Client: My target is a DUF2218 domain-containing protein from Pseudomonadaceae, possibly just one domain of it: MTIDLARAVHIVEKAFLPLHGEVREDPSDASFSFAVTDGSQVLASVAHVARSQYSHAGHLAALIERTRLELAHDGHLLEPWSMPG

My starting nanobody is: QVQLQESGGGLVQAGGSLRLSCTTSGFTSDNTAISWFRQAPGEEREFVGAILNGFGLTDYADSVKGRFTISRDNAKNTFYLQMNSLKTEDTAVYYCAAKIITTGIVNIRRSLDYWGQGTQVTVSS

Predicted complex (target, then binder):
Amino acid sequence: MTIDLARAVHIVEKAFLPLHGEVREDPSDASFSFAVTDGSQVLASVAHVARSQYSHAGHLAALIERTRLELAHDGHLLEPWSMPG
Amino acid sequence: QVQLQESGGGLVQAGGSLRLSCTTSGFTSDNTAISWFRQAPGEEREFVGAILNGFGLTDYADSVKGRFTISRDNAKNTFYLQMNSLKTEDTAVYYCAAKIITTGIVNIRRSLDYWGQGTQVTVSS
């Protein structure tokens, strides 16, 4: 089952708790960008996530997991997360 | 190809205000971070603040929070650092810097690709 833009955005917004996932959509090409913040500091940013990168659950999960790993390596605590079904 | 040029530095009295400009060229601004750093004589370069373009999110060092504001012009090729309530410890060479953000993960406080040449700000008592 493919993941549309709105669902991918929703997944990303919840993937970095207790940190905040900020998402910017670009409807013209169905891409999005996101940033992870702690409310005062921008901790990570990922630009231009294309439909081919988020439409398959495995690809989207891998991107989120890489981002979470980098945040953890930088010392940021994250709640457990797994790709929703 | 990518160029950044700071301007607007000068001498200002403590408590005063100054606005620095960073004119950018050679990249599209949608997926960029524009950051300001400063370096006082004998000190390491220190993060001042950044704007994550496209999101409008800003990030400031604790030492300048509430006093400094980063903004962007309507033409999207100039970024400003508005410095208010200036203190003598704000004296430094101020640099703007840019990171072009791709699908990689970026820490905008540390990992900058392009730098301007700097502009001197001197705050007198």
């Amino acid at each position: 089952m493919t993941i549309d833009l709105a669902r991918a955005v929703h997944i990303v917004e919840k993937a970095f708790l207790p940190l905040h996932g900020e998402v910017r959509e670009d409807p013209s090409d169905a891409s999005f960008s996101f940033a992870v913040t702690d409310g005062s500091q921008v901790l990570a940013s990922v630009a231009h996530v294309a439909r081919s990168q988020y439409s398959h659950a495995g690809h989207l999960a891998a991107l989120i997991e890489r981002t979470r790993l980098e945040l953890a390596h930088d010392g940021h605590l994250l709640e457990p997360w797994s790709m929703p079904g | 190809q990518v160029q950044l040029q700071e301007s607007g530095g000068g001498l200002v009295q403590a408590g005063g205000s100054l606005r620095l400009s960073c004119t950018t060229s050679g990249f599209t601004s949608d997926n960029t971070a524009i950051s300001w750093f400063r370096q006082a004589p004998g000190e390491e370069r220190e993060f001042v603040g950044a704007i994550l373009n496209g999101f409008g999110l800003t990030d400031y060092a604790d030492s300048v929070k509430g006093r400094f504001t980063i903004s962007r012009d309507n033409a999207k090729n100039t970024f400003y650092l508005q410095m208010n309530s200036l203190k003598t410890e704000d004296t430094a060479v101020y640099y703007c810097a840019a990171k072009i953000i791709t699908t990689g993960i970026v820490n905008i406080r540390r990992s900058l690709d392009y730098w301007g040449q700097g502009t001197q700000v001197t705050v007198s008592s």

How does it sit?

Consultant: Every structure and effect here is computed, with nothing measured in a laboratory. Numbering runs sequentially along each chain.

The binder's CDR2 lays Phe55 across target strand residues 22–24 and 33–35, while its Asp59 hydrogen-bonds to the backbone of target Val42. CDR3 pairs backbones with target Ser45 and Ala47 and reaches a helix, where binder Arg110 forms a salt bridge with target Asp74. CDR1 touches target Ala47.

Client: What about asparagine in place of Thr103 and serine in place of Val106, both in CDR3?

Consultant: Predicted binding is stronger, and this becomes the parent sequence. Thr103 only grazes the target, whereas asparagine hydrogen-bonds to target Gln53 and adds a backbone bond to target Ala47. Serine keeps valine's backbone bond to target Ser45. The new bonds may explain the gain, but neither change appears alone.

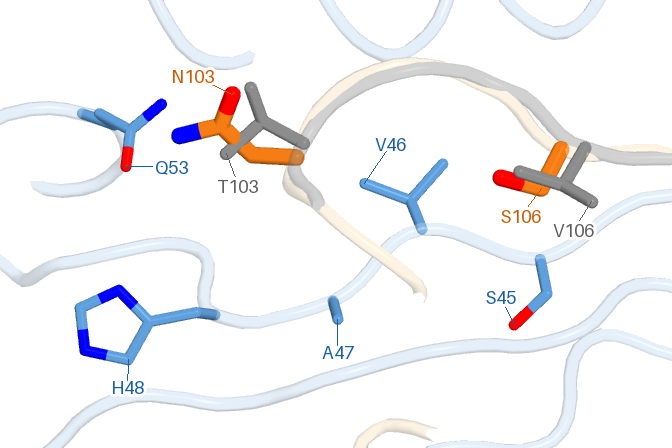
Asparagine in place of Thr103 and serine in place of Val106, old side chains gray and new orange, with target Ser45, Ala47 and Gln53 in blue. Throughout, dashed lines are the polar contacts of just the one model drawn; the text counts only contacts that most of the models share.

Client: And valine in place of Ile105?

Consultant: The modelled interface improves, so valine stays. It keeps isoleucine's contacts with target Val46, Thr67 and Glu70 but leaves target Arg66, while binder Asn103 settles against target Gln53. The smaller branched side chain may fit better between strand and helix.

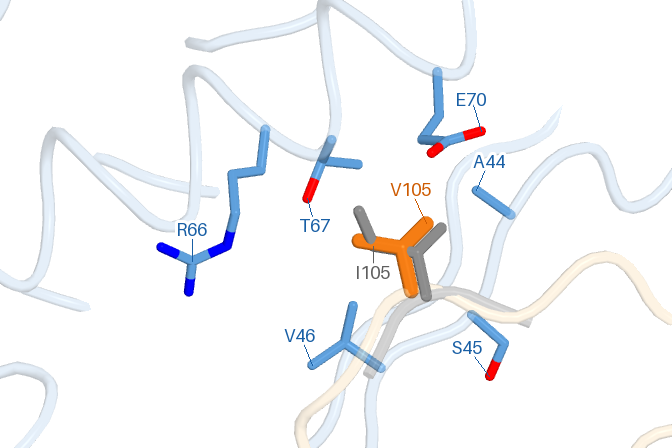
Valine in place of Ile105, with target Val46, Arg66, Thr67 and Glu70.

Client: Tyrosine in place of Asn31 in CDR1, with glutamate in place of Arg110?

Consultant: That design is a far poorer predicted binder, with no reliable placement. In the parent sequence, Asn31 touches target Ala47 and hydrogen-bonds to target Arg24, while Arg110 pairs with target Asp74. Glutamate could repel that aspartate, though tyrosine's bulk may also matter.

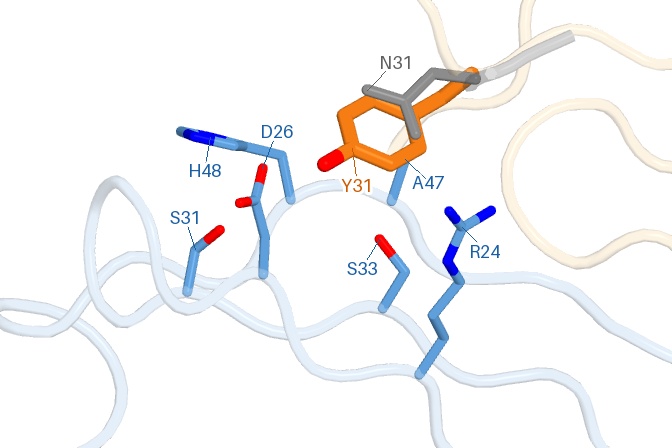
Tyrosine in place of Asn31, with target Arg24, Ser33 and Ala47.

Client: Histidine in place of Asn103?

Consultant: Predicted affinity decreases sharply. Histidine retains the backbone bond to target Ala47 and the contact with target Gln53. Target Arg24 swaps its hydrogen bond from binder Asn31 to binder Gly54, but the contacts don't explain so large a loss.

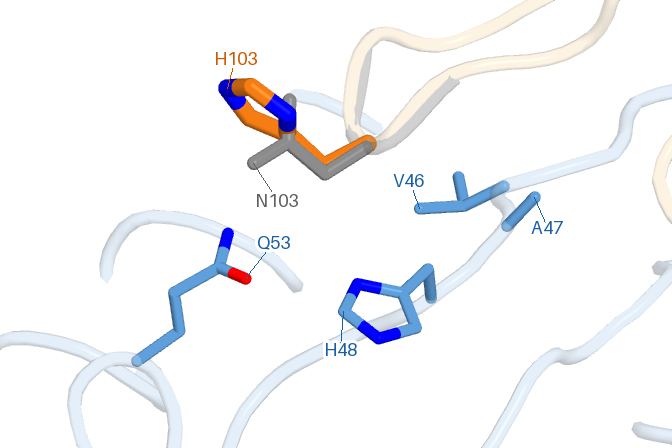
Histidine in place of Asn103, with target Ala47 and Gln53.

Client: What does asparagine in place of Asp59 do?

Consultant: It is predicted to be harmless, without a clear gain, so aspartate stays. Both touch target Gln41 and bond to the backbone of target Val42, although nearby contacts shift. That suggests the negative charge is dispensable.

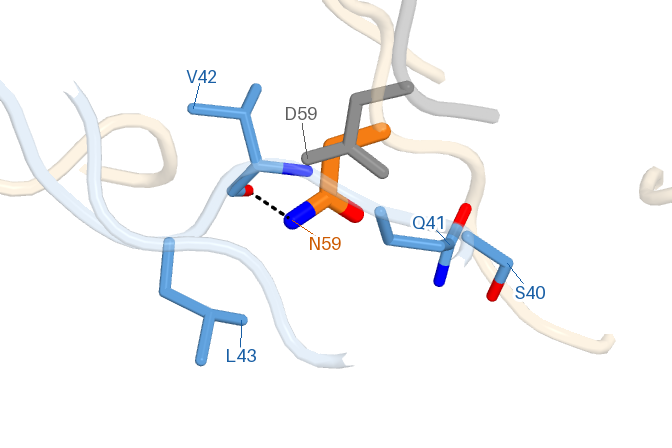
Asparagine in place of Asp59, with target Gln41 and Val42.

Client: Tyrosine in place of Ser106?

Consultant: Predicted binding is much weaker, and the binder's position becomes uncertain. Serine and valine both allow the backbone bond to target Ser45, so a large ring plausibly crowds that close pairing.

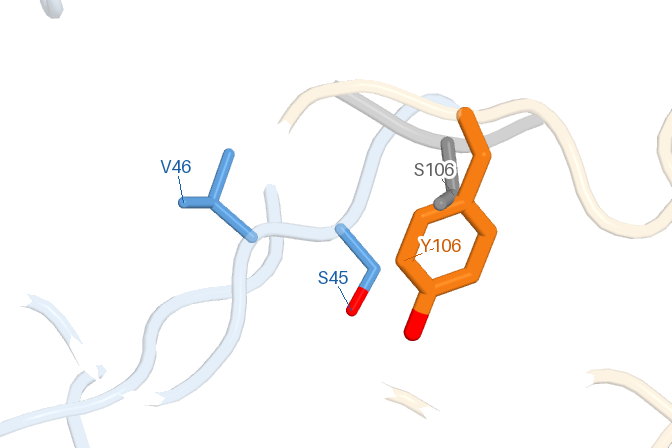
Tyrosine in place of Ser106, laid onto the parent's pose, with target Ser45 and Val46.

Client: Tryptophan in place of Asn103, plus leucine in place of Asn107?

Consultant: The modelled interface deteriorates badly, leaving no dependable pose. Tryptophan may be too large beside target Ala47 and Gln53, and leucine's side chain cannot reproduce Asn107's hydrogen bond to target Asp74. Either could be responsible.

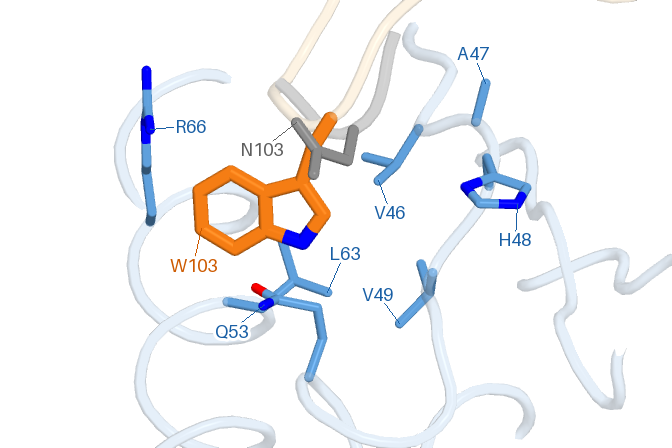
Tryptophan in place of Asn103, with target Ala47, Gln53 and Leu63.

Client: How about arginine in place of Asp59?

Consultant: It is predicted to be very harmful, and no trustworthy arrangement emerges. Aspartate and asparagine both fit against target Gln41 and Val42, so arginine's length or positive charge probably suits this loop poorly.

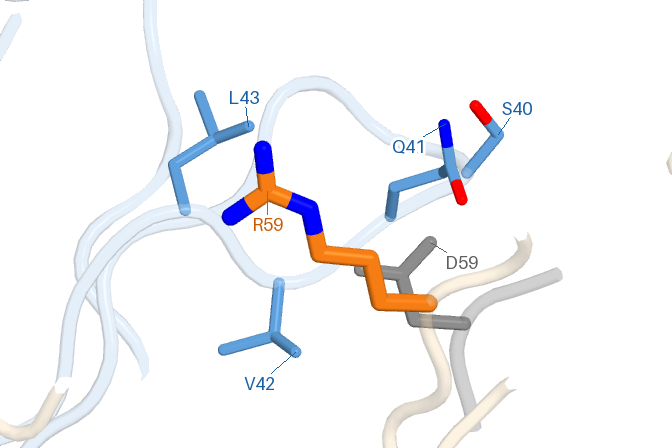
Arginine in place of Asp59, with target Gln41 and Val42.

Client: Glutamate in place of Gly104?

Consultant: Predicted affinity increases, and the change joins the parent sequence. Both residues merely brush target Ser45 and Val46, so contacts offer no explanation. Replacing flexible glycine might steady CDR3.

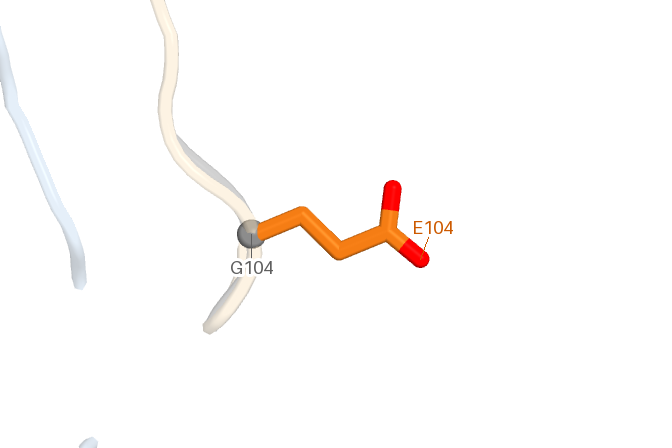
Glutamate in place of Gly104, with no target residue close enough to draw.

Client: Isoleucine in place of Leu57 and tyrosine in place of Asp59, in CDR2?

Consultant: Together they make a much poorer predicted binder. Position 57 shifts from target Glu22 to Val42. Tyrosine still touches target Gln41 and Val42 but loses the hydrogen bond, and binder Leu52 moves from target Ser45 to Val42. The missing bond may matter, though the changes can't be separated.

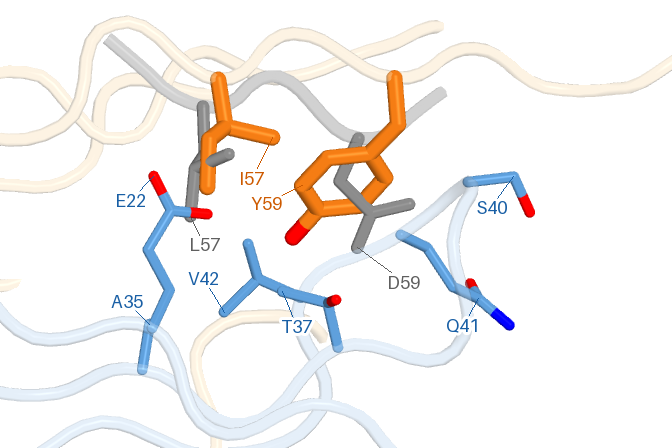
Isoleucine in place of Leu57 and tyrosine in place of Asp59, with target Glu22, Gln41 and Val42.

Client: Leucine in place of Asn31, with isoleucine in place of Arg109?

Consultant: Predicted affinity falls steeply, and the binder cannot be placed with confidence. The original residues rest against target Ala47 and Gln41, respectively. Hydrophobic replacements may suit either spot poorly.

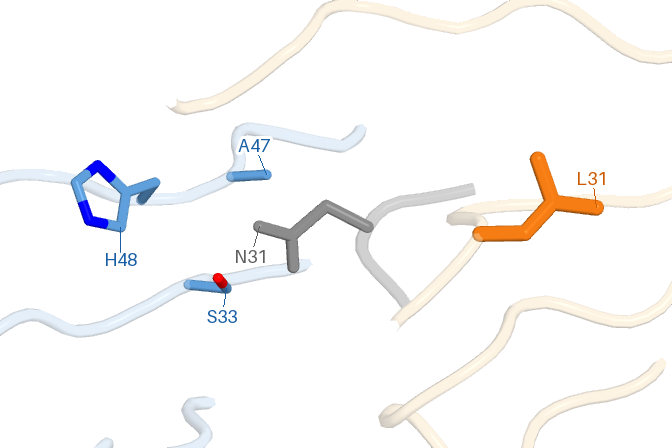
Leucine in place of Asn31, laid onto the parent's pose, with target Ser33, Ala47 and His48.

Client: And just alanine in place of Arg109?

Consultant: Predicted binding is far weaker. Alanine loses arginine's contact with target Gln41. Binder Asp59 also lets go of target Val42, and binder Leu52 of target Ser45, suggesting that this long CDR3 side chain helps seat CDR2.

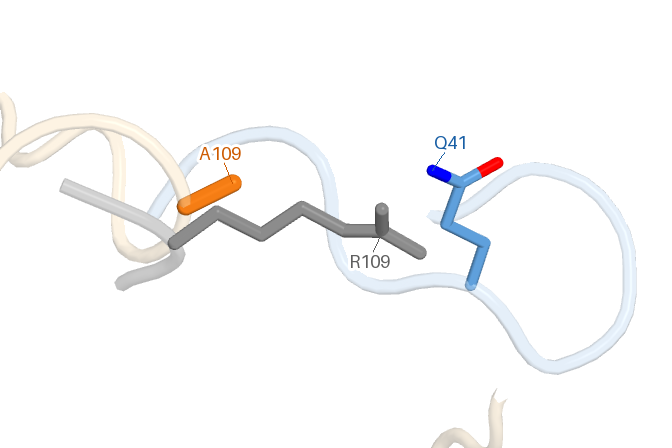
Alanine in place of Arg109, with target Gln41.

Client: Lysine in place of Leu57 and glutamate in place of Ile108?

Consultant: The pair is predicted to be severely harmful, with no settled pose. In the parent sequence, Leu57 lies against target Glu22 and Ile108 against target Val42. Burying charges there is probably costly, even with an acidic neighbour for lysine.

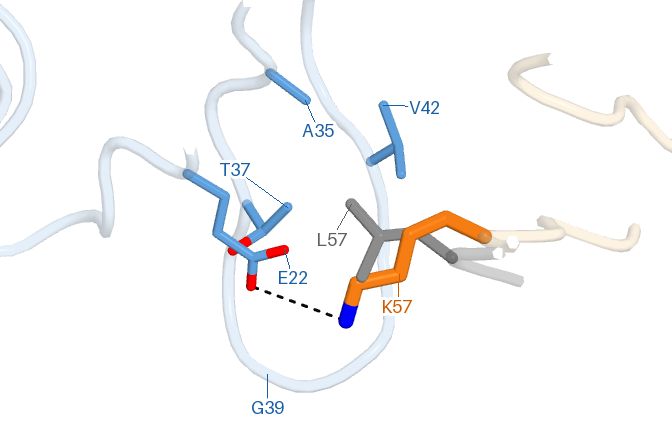
Lysine in place of Leu57, with target Glu22, Ala35 and Val42.

Client: Lysine in place of Arg110?

Consultant: Predicted affinity is essentially unchanged, and arginine stays. Lysine preserves the salt bridge to target Asp74, so either positive side chain seems adequate.

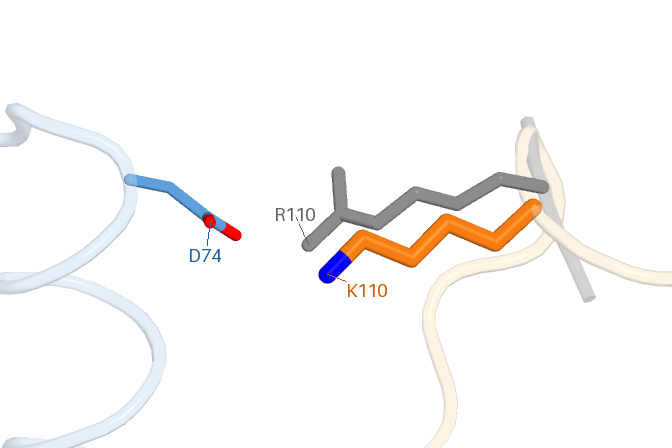
Lysine in place of Arg110, with target Asp74.

Client: Phenylalanine in place of Thr32 in CDR1, and leucine in place of Ile101 in CDR3?

Consultant: This design is a better predicted binder, and both changes carry forward. Neither residue at 32 consistently touches the target, and leucine only skims target Ser45 and Ala47, where isoleucine sits snugly. However, binder Asp30 gains a salt bridge to target Arg24, and binder Leu52 reaches target Val42. The pair may act indirectly by adjusting the loops.

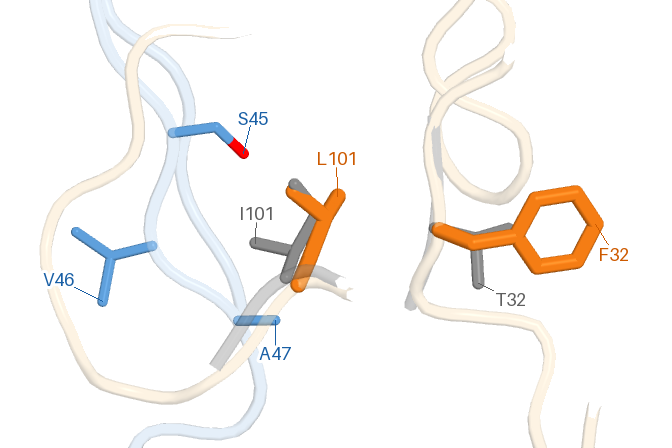
Phenylalanine in place of Thr32 and leucine in place of Ile101, with target Ser45, Val46 and Ala47.

Client: Valine in place of Glu104, with serine in place of Arg109?

Consultant: The modelled interface deteriorates greatly. Position 104 still hardly meets the target, while serine loses the contact with target Gln41. That echoes alanine at 109, although valine may contribute.

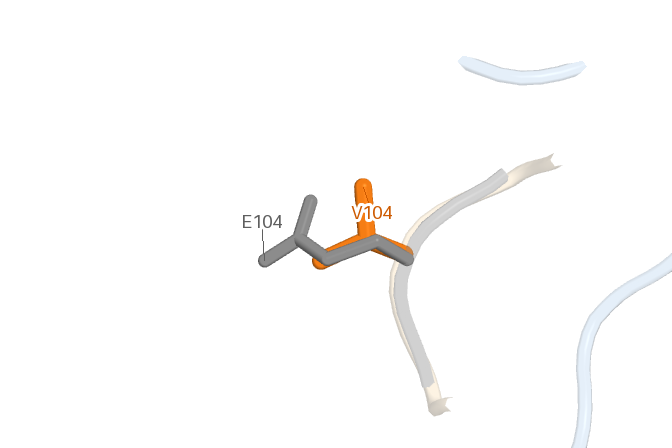
Valine in place of Glu104, with no target residue near enough to show.

Client: Which design comes out best?

Consultant: The one carrying Phe32, Leu101, Asn103, Glu104, Val105 and Ser106. Its interface is confidently modelled, and its predicted binding is far stronger than the starting design's: QVQLQESGGGLVQAGGSLRLSCTTSGFTSDNFAISWFRQAPGEEREFVGAILNGFGLTDYADSVKGRFTISRDNAKNTFYLQMNSLKTEDTAVYYCAAKILTNEVSNIRRSLDYWGQGTQVTVSS

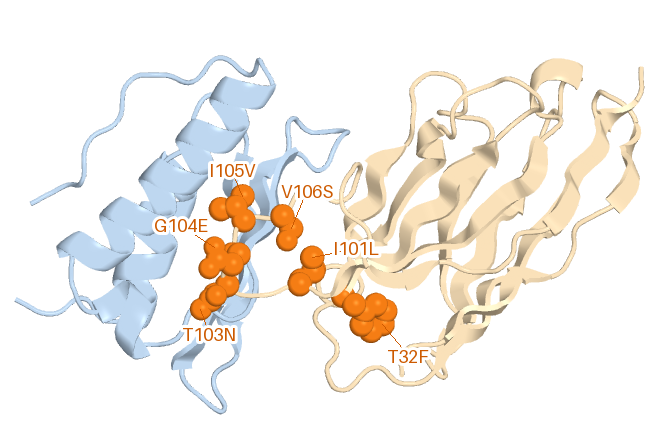
The whole final complex, target pale blue and binder pale orange, with side chains that differ from the start as orange spheres.

Client: So what does this target want from a binder?

Consultant: The predictions favor a CDR3 that pairs backbones with target Ser45 and Ala47, using asparagine at 103, valine at 105 and a small residue at 106. Facing target Asp74, the best design keeps Asn107 and a positive residue at 110. At target Gln41 and Val42, the predictions favor binder Arg109 and a short hydrogen-bonding side chain at 59. Binder Phe55, Leu57 and Ile108 supply hydrophobic packing, though none is varied alone. Glu104 and the Phe32–Leu101 pair appear to help the binder indirectly.

They argue against rings at binder positions 103 and 106, arginine at 59 and shortening Arg109. Less certainly, since these come only in pairs, they disfavor tyrosine at 59, hydrophobic residues at 31 or 107, charges at 57 or 108, and an acid at 110.